# Reshaping a nanobody against a bacterial TfoX N-terminal domain protein

The nanobody covers a patch of strands and flanking loops on its target, a bacterial TfoX N-terminal domain-containing protein. Tyrosine, methionine and valine side chains lie there among positively charged lysines and an arginine.

Target sequence: MSAKKTASAIPAAKLALYDRLLATDQGIERKGATIPYTSTNGKMFTYLSPTGDLRLRLPDEDRDAFMKKYRTKPVVQSDVVMKDWVGVPSALFARTAELKPYLAMSRAYAARLGTKKGPSATSSRPGRPPAARAPARRTTPSR

Starting nanobody: EVQLVESGGGVVQPGGSLRLSCVASRINFRSSNFAWYRQTPGNQRDWLATIFGFGNTEYADSVKGRFTVSRDNAKNTVYLQMNSLRPEDTALYYCRDDYEGYWGQGTLVTVSS

This is the structural model for those sequences.
Amino acid sequence: MSAKKTASAIPAAKLALYDRLLATDQGIERKGATIPYTSTNGKMFTYLSPTGDLRLRLPDEDRDAFMKKYRTKPVVQSDVVMKDWVGVPSALFARTAELKPYLAMSRAYAARLGTKKGPSATSSRPGRPPAARAPARRTTPSR
Amino acid sequence: EVQLVESGGGVVQPGGSLRLSCVASRINFRSSNFAWYRQTPGNQRDWLATIFGFGNTEYADSVKGRFTVSRDNAKNTVYLQMNSLRPEDTALYYCRDDYEGYWGQGTLVTVSS
């Protein structure tokens, strides 16, 4: 009997919601025994907290938009704000279809992080991903 | 500000073993994930292994079963134990933090008869 995948502290209902969300993308495998998570090329893009709360890894602009839209906060771990990470409110965790595009965004972001090249002297900068909303975007830092 | 210093590289015969170290400073080590990469001339850095702050590990298929990543939180050090080394494992090996994405300077491993 293979039993080492499920963390003992995470509610079964929360794990079921997680599996439902992950099933929306056939290329994603749930990993971890104590802390369930997902990753690509060694870069984690989702995980469950010890109490079963979903955390997502998102690029800065999308993370900020997510926090504003869903009134949620960055992840803090050991008194460190975890760059790129945001908490998913419990009510939203149950809304799989609404989360699906964020899961896809998170996976794509992590894939870019895992393929980042070495020092700039040896790298070329191929075309950046298009900023699909670039013409209307005003994200200029006030400085 | 984050500093990562790799060591432990050297010359070894095929089938041999080496243990690499990566000492991290100016980072919250316990909450950070760390990864090992390697690079051959003219190629991108290939991901090999990750150790997460919560202790889980992951490996690329090319090294799974031969390499083991571990950490010692008291020494702020990540290790890569490399066994059953092959000539194709010859590369410059880097560690990298997952939080800010800093790289170490690398340590050279040569597997040669």
């Amino acid at each position: 009997m293979s039993a080492k995948k499920t963390a003992s502290a995470i509610p079964a209902a929360k794990l079921a919601l997680y599996d439902r969300l992950l099933a929306t993308d056939q290329g994603i495998e749930r990993k971890g025994a104590t802390i369930p998570y997902t990753s690509t090329n060694g870069k984690m893009f989702t995980y469950l907290s010890p109490t079963g709360d979903l955390r997502l890894r998102l690029p800065d602009e999308d993370r900020d938009a997510f926090m504003k839209k869903y009134r949620t906060k960055p992840v803090v771990q050991s008194d460190v704000v975890m760059k790129d990470w945001v908490g998913v409110p419990s009510a939203l965790f149950a809304r799989t279809a609404e989360l699906k595009p964020y899961l896809a965004m998170s996976r794509a972001y992590a894939a870019r992080l895992g393929t980042k090249k070495g020092p700039s002297a040896t790298s070329s900068r191929p075309g950046r991903p298009p900023a699909a909303r670039a013409p209307a975007r005003r994200t200029t830092p006030s400085r | 500000e984050v500093q990562l210093v790799e060591s432990g590289g050297g010359v070894v015969q095929p089938g041999g073993s080496l243990r690499l170290s990566c000492v991290a400073s100016r980072i919250n080590f316990r909450s950070s994930n760390f990864a090992w990469y390697r690079q051959t001339p003219g190629n991108q850095r290939d991901w090999l292994a990750t150790i997460f702050g919560f202790g889980n590990t992951e490996y690329a298929d090319s090294v799974k079963g031969r390499f083991t990543v571990s950490r010692d939180n008291a020494k702020n050090t990540v290790y890569l134990q490399m066994n059953s080394l092959r000539p194709e494992d010859t590369a410059l090996y880097y560690c990298r933090d997952d939080y800010e994405g800093y790289w170490g300077q690398g340590t050279l491993v040569t597997v040669s008869s």

All structures and outcomes here come from computation, not from measurements of binding. Numbering runs sequentially along each chain rather than by an antibody scheme, and CDR1 to CDR3 are the nanobody's variable loops. Each round makes replacements in the parent, the best nanobody so far.

## Round 1: serine 31 to asparagine and glutamate 58 to serine

In CDR1, Ser31 grazes target Gln77, Ser78 and Met82. In CDR2, Glu58 forms a salt bridge with target Lys31 and hydrogen bonds with target Tyr37 and Ser39. The pair is predicted to impair binding severely and is dropped. No reliable pose emerges. Serine is probably too short to reach glutamate's partners, though either replacement could be responsible.

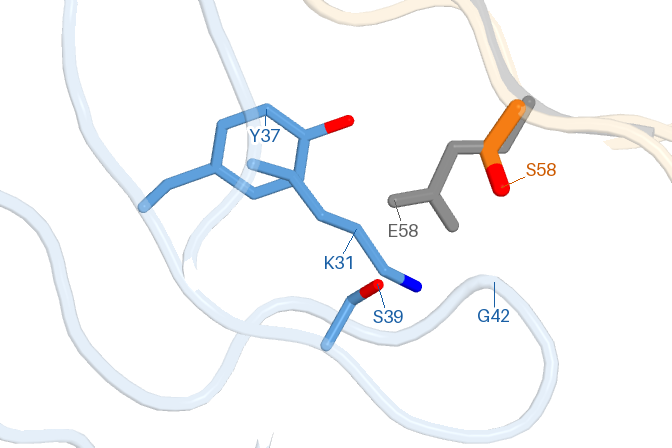
Glutamate 58 (gray) to serine (orange), with target Lys31, Tyr37 and Ser39 in blue. Throughout, dashed lines are the polar contacts of just the one model drawn; the discussion ignores those that don't recur across predictions.

## Round 2: asparagine 33 to aspartate

Asn33 in CDR1 has no lasting contact with the target. Aspartate is predicted to improve binding and joins the parent. It finds no steady partner either, while the pose shifts and binder Tyr99 leaves target Met82. The contacts do not explain the gain, although negative charge may suit this positive surface.

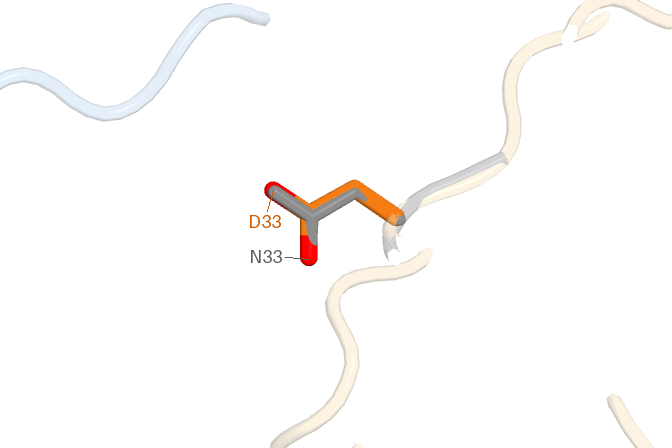
Asparagine 33 to aspartate, with no target residue near enough to draw.

## Round 3: tyrosine 99 to arginine

Tyr99 in CDR3 rests against target Val80 and Lys83 and hydrogen-bonds to the backbone of target Val81. Predicted binding is essentially unchanged, so tyrosine stays. Arginine only brushes those residues in a shifted pose, suggesting that tyrosine's contacts bring little net benefit.

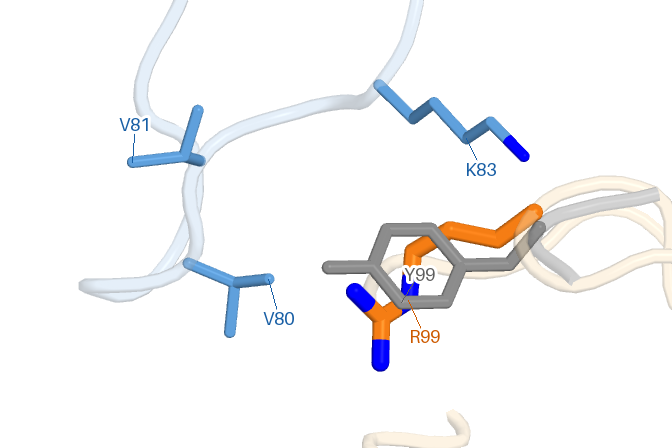
Tyrosine 99 to arginine beside target Val80, Val81 and Lys83.

## Round 4: phenylalanine 52 to valine

The ring of Phe52 in CDR2 lies against target Tyr37, Gly42 and Met44. Valine is predicted to impair binding greatly, and the parent stands. The variant cannot be placed reliably. A small, branched side chain probably leaves much of this nonpolar patch uncovered.

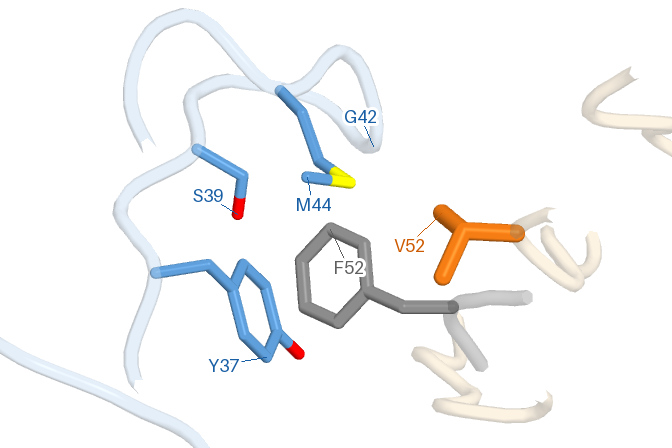
Phenylalanine 52 to valine, with target Tyr37, Gly42 and Met44.

## Round 5: glutamate 58 to glycine and glutamate 100 to isoleucine

Glu58 engages target Lys31, Tyr37 and Ser39, while Glu100 in CDR3 pairs with target Lys83. Together the replacements are predicted to impair binding sharply, and neither is kept. The pose becomes uncertain. Losing both salt bridges is a plausible cause, but their costs cannot be separated.

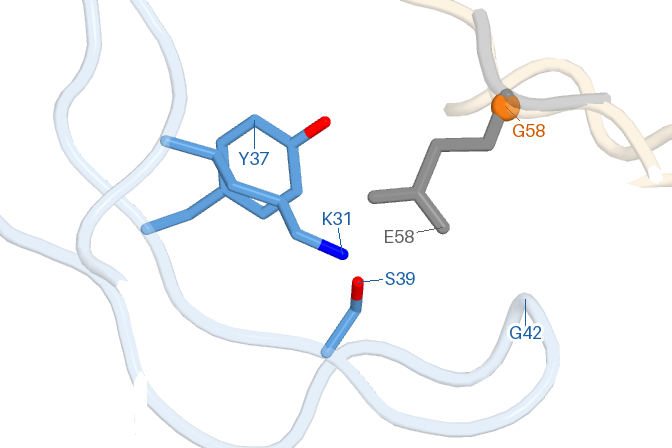
Glutamate 58 to glycine near target Lys31, Tyr37 and Ser39.

## Round 6: arginine 26 to lysine

Arg26 in CDR1 has no stable partner on the target. Lysine leaves predicted binding about level and is not adopted. It also lacks a partner, which may explain the tolerance, although a shift brings the binder's framework Gln44 against target Lys117.

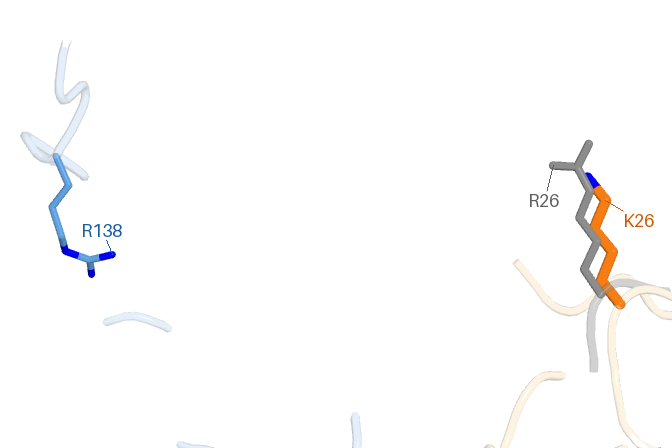
Arginine 26 to lysine, with target Arg138.

## Round 7: serine 31 to valine

Ser31 now touches target Val80. Valine is predicted to improve binding and is carried forward. In the adjusted pose it meets both Val80 and Met82 of the target. Its methyl groups probably suit this greasy loop better than a hydroxyl, which is costly to withdraw from water.

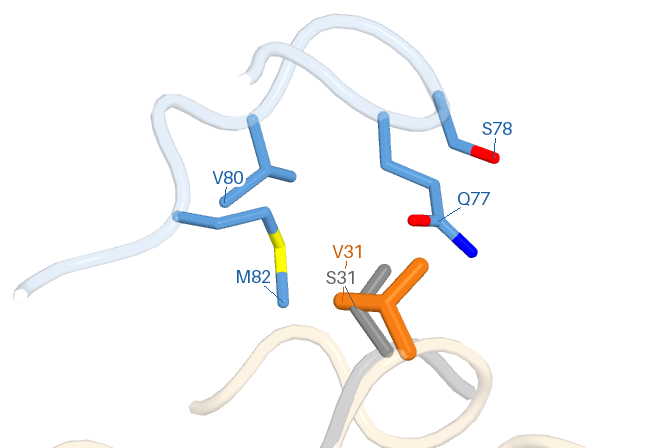
Serine 31 to valine beside target Gln77, Ser78, Val80 and Met82.

## Round 8: arginine 30 to isoleucine

Arg30 in CDR1 makes only glancing contact with target Ser78. The replacement is predicted to impair binding heavily, so arginine remains. No dependable pose results, and so faint a contact does not explain the loss. Arginine may instead help shape its own loop.

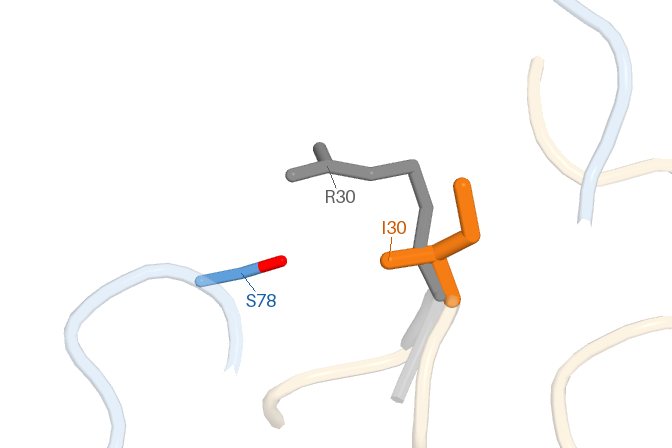
Arginine 30 to isoleucine near target Ser78.

## Round 9: arginine 26 to glutamine

Arg26 still lacks a steady contact. Glutamine makes no appreciable difference to predicted binding, and the parent is retained. It gains no partner, while a shift moves binder Phe54 from target Tyr47 to target Tyr37. Charge at position 26 appears unimportant.

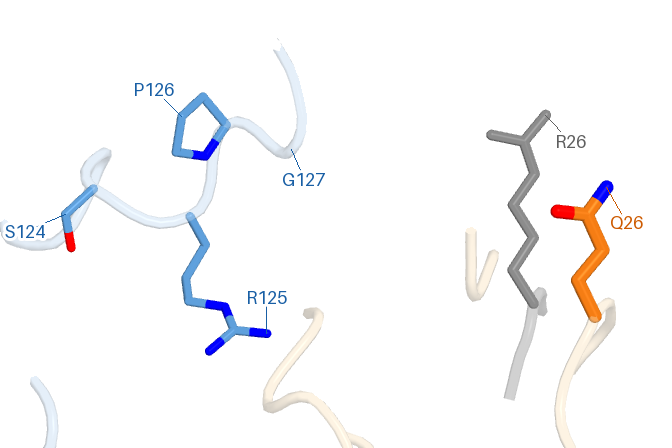
Arginine 26 to glutamine, with target Ser124, Arg125, Pro126 and Gly127.

## Round 10: asparagine 56 to histidine

Asn56 in CDR2 just reaches target Tyr37. Histidine is predicted to impair binding and is set aside. It presses against target Ile35 and Tyr37 as the pose shifts. Added contact need not help: accommodating the ring may disturb neighbouring interactions.

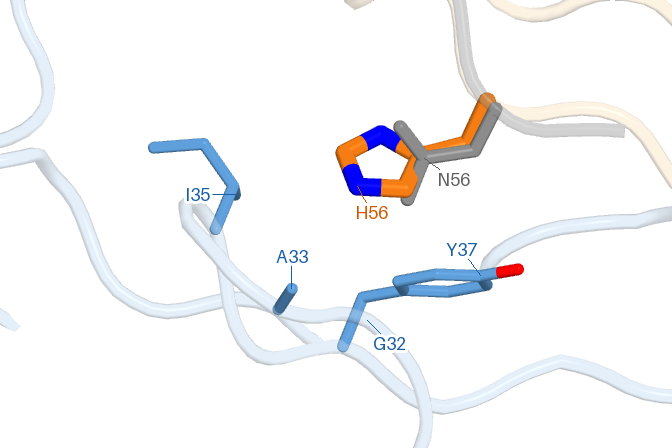
Asparagine 56 to histidine beside target Ile35 and Tyr37.

## Round 11: glutamate 58 to leucine

Glu58 pairs with target Lys31, hydrogen-bonds to target Tyr37 and Ser39, and leans on that tyrosine. Leucine alone is predicted to impair binding severely and is discarded. The model finds no convincing pose. Leucine offers similar bulk without charge or hydrogen bonding, which points to the carboxylate as the important feature.

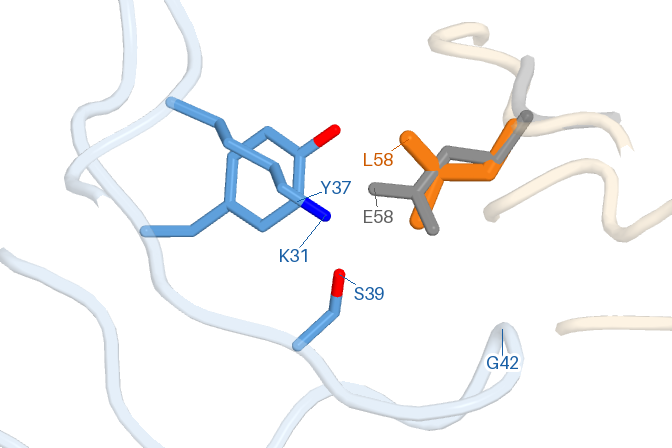
Glutamate 58 to leucine, with target Lys31, Tyr37 and Ser39.

## Round 12: threonine 50 to histidine

Thr50 in CDR2 sits against target Gly42 and hydrogen-bonds to its backbone. A large impairment of binding is predicted, so threonine stays. The variant has no trustworthy pose. Glycine allows a close approach, and histidine is probably too big to reproduce the hydroxyl's bond there.

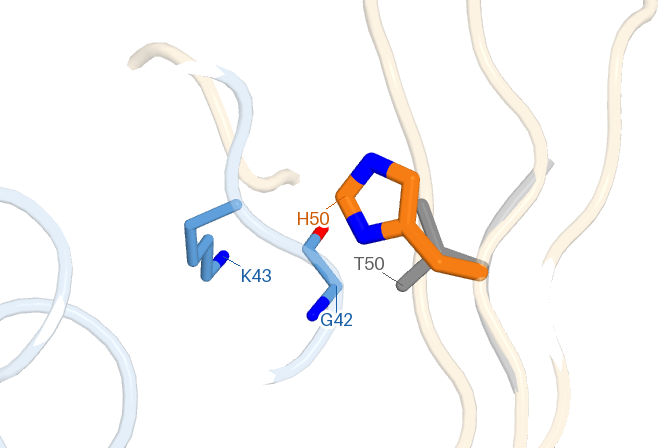
Threonine 50 to histidine near target Gly42 and Lys43.

## Round 13: arginine 30 to methionine and glutamate 100 to aspartate

Arg30 skims target Ser78, and Glu100 forms a salt bridge with target Lys83. The combination is predicted to impair binding greatly and is dropped. Its placement is unresolved. Aspartate keeps the charge with less reach, but round 8 suggests that losing arginine could suffice.

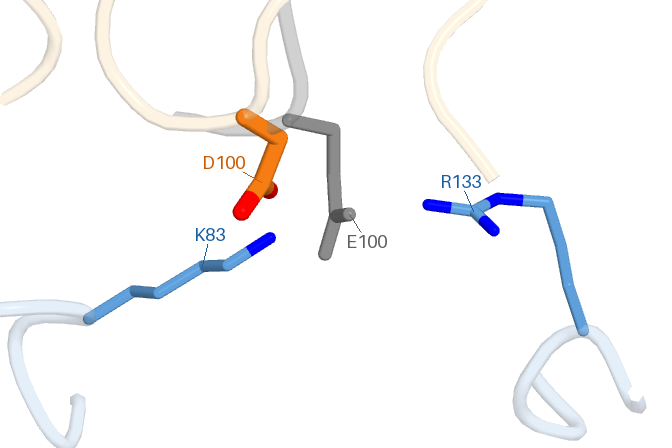
Glutamate 100 to aspartate, with target Lys83 and Arg133.

## Round 14: glutamate 58 to tryptophan and tyrosine 102 to tryptophan

Glu58 holds target Lys31, Tyr37 and Ser39, while Tyr102 in CDR3 rests on target Pro119. These replacements are predicted to impair binding drastically, leaving the parent in place. No credible pose appears. The missing carboxylate is again a likely cause, and the effect at position 102 remains unknown.

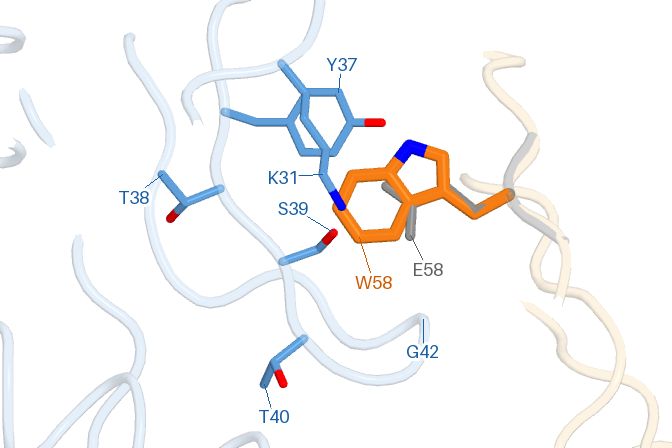
Glutamate 58 to tryptophan beside target Lys31, Tyr37 and Ser39.

## Round 15: phenylalanine 52 to isoleucine and tyrosine 102 to phenylalanine

Phe52 covers target Tyr37, Gly42 and Met44, and Tyr102 touches target Pro119. The pair is predicted to impair binding strongly and is not kept. In a shifted pose, Ile52 retains Tyr37 and Met44 but loses Gly42, Phe102 has no steady partner, and binder Asn56 settles against target Tyr37. Round 4 makes the lost ring at position 52 a suspect, though both replacements may contribute.

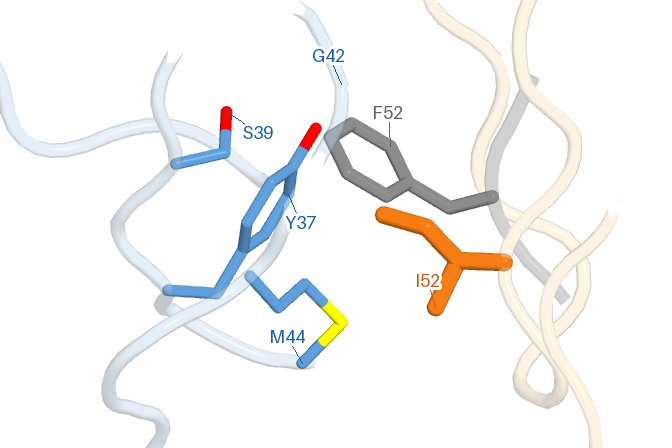
Phenylalanine 52 to isoleucine near target Tyr37, Gly42 and Met44.

## Round 16: glycine 53 to asparagine and tyrosine 99 to phenylalanine

Gly53 in CDR2 makes no lasting contact, and Tyr99 now lies against target Lys83. Together the replacements are predicted to improve binding, and both enter the parent. Asn53 hydrogen-bonds to target Gln77, while Phe99 meets target Val80 and Met82. As the pose shifts, binder Val31 also reaches Gln77, and binder Arg96 loses its hydrogen bond to the backbone of target Leu113. The new polar bond, the nonpolar packing or both could account for the gain.

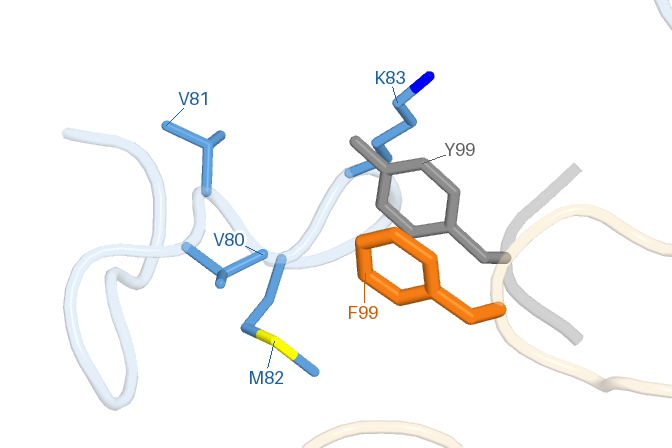
Tyrosine 99 to phenylalanine, with target Val80, Val81, Met82 and Lys83.

## Round 17: asparagine 56 to proline

Asn56 now rests against target Tyr37. Proline is predicted to improve binding and is adopted. It touches the same tyrosine, while a shift separates binder Trp103 from target Gly118. The contacts offer no clear explanation, but proline restricts the backbone and may steady CDR2 in a suitable shape.

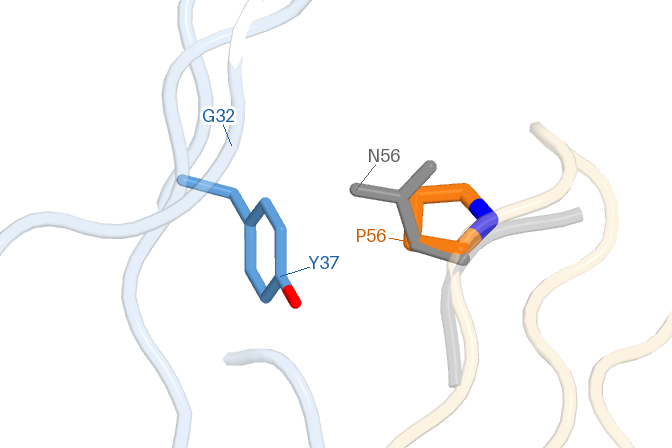
Asparagine 56 to proline beside target Gly32 and Tyr37.

## Round 18: phenylalanine 52 to leucine and proline 56 to isoleucine

Phe52 spans target Tyr37, Gly42 and Met44, and Pro56 shares that tyrosine. The pair is predicted to impair binding severely, so the parent stands. Both new residues touch Tyr37 in a shifted pose, and Leu52 keeps Met44 but loses Gly42. A flat ring may fit best here, although losing proline's rigidity could also matter.

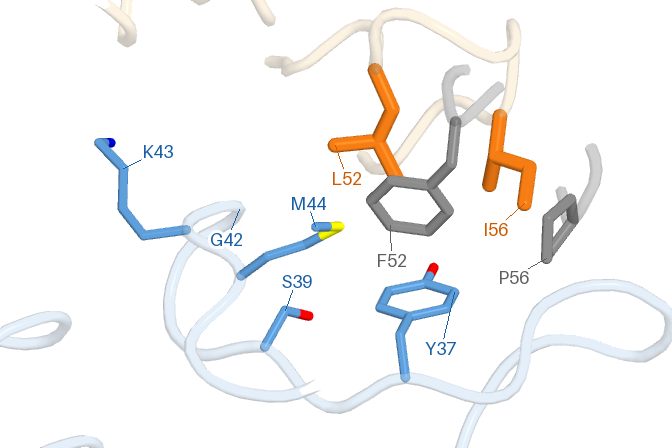
Phenylalanine 52 to leucine and proline 56 to isoleucine, with target Tyr37, Gly42 and Met44.

## The resulting design

The best design comes from round 17 and carries asparagine 33 to aspartate, serine 31 to valine, glycine 53 to asparagine, tyrosine 99 to phenylalanine and asparagine 56 to proline. It is predicted to bind far better than the starting nanobody, with a confidently modelled interface.

Final sequence: EVQLVESGGGVVQPGGSLRLSCVASRINFRVSDFAWYRQTPGNQRDWLATIFNFGPTEYADSVKGRFTVSRDNAKNTVYLQMNSLRPEDTALYYCRDDFEGYWGQGTLVTVSS

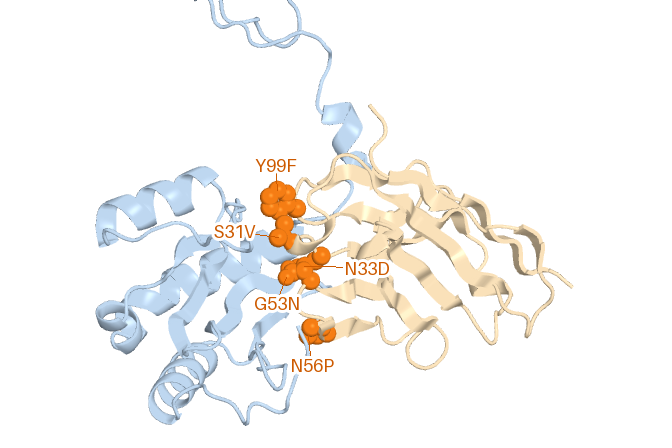
The whole complex, with the target pale blue, the nanobody pale orange and the side chains that differ from the start as orange spheres.

## What this target wants from a binder

The predictions favor a CDR2 anchored by Thr50, Phe52 and Glu58. These supply a small hydroxyl-bearing side chain for the backbone of target Gly42, an aromatic ring across target Tyr37, Gly42 and Met44, and a carboxylate for target Lys31, Tyr37 and Ser39. Proline is preferred at nearby position 56.

Against the target loop bearing Val80 and Met82, they favor nonpolar Val31, along with Phe99 and the hydrogen-bonding Asn53, which are supported only as a pair. Acidic residues also seem suited to this surface. Binder Asp33 helps without steady contact, and binder Asp98 and Glu100 pair with target Arg57 and Lys83, though no round isolates either bridge.

Binder position 26 tolerates lysine or glutamine. The predictions argue against removing the binder's carboxylate at 58, trading its ring at 52 for an aliphatic side chain, placing histidine at 50 or 56, or making Arg30 nonpolar, however little it appears to touch.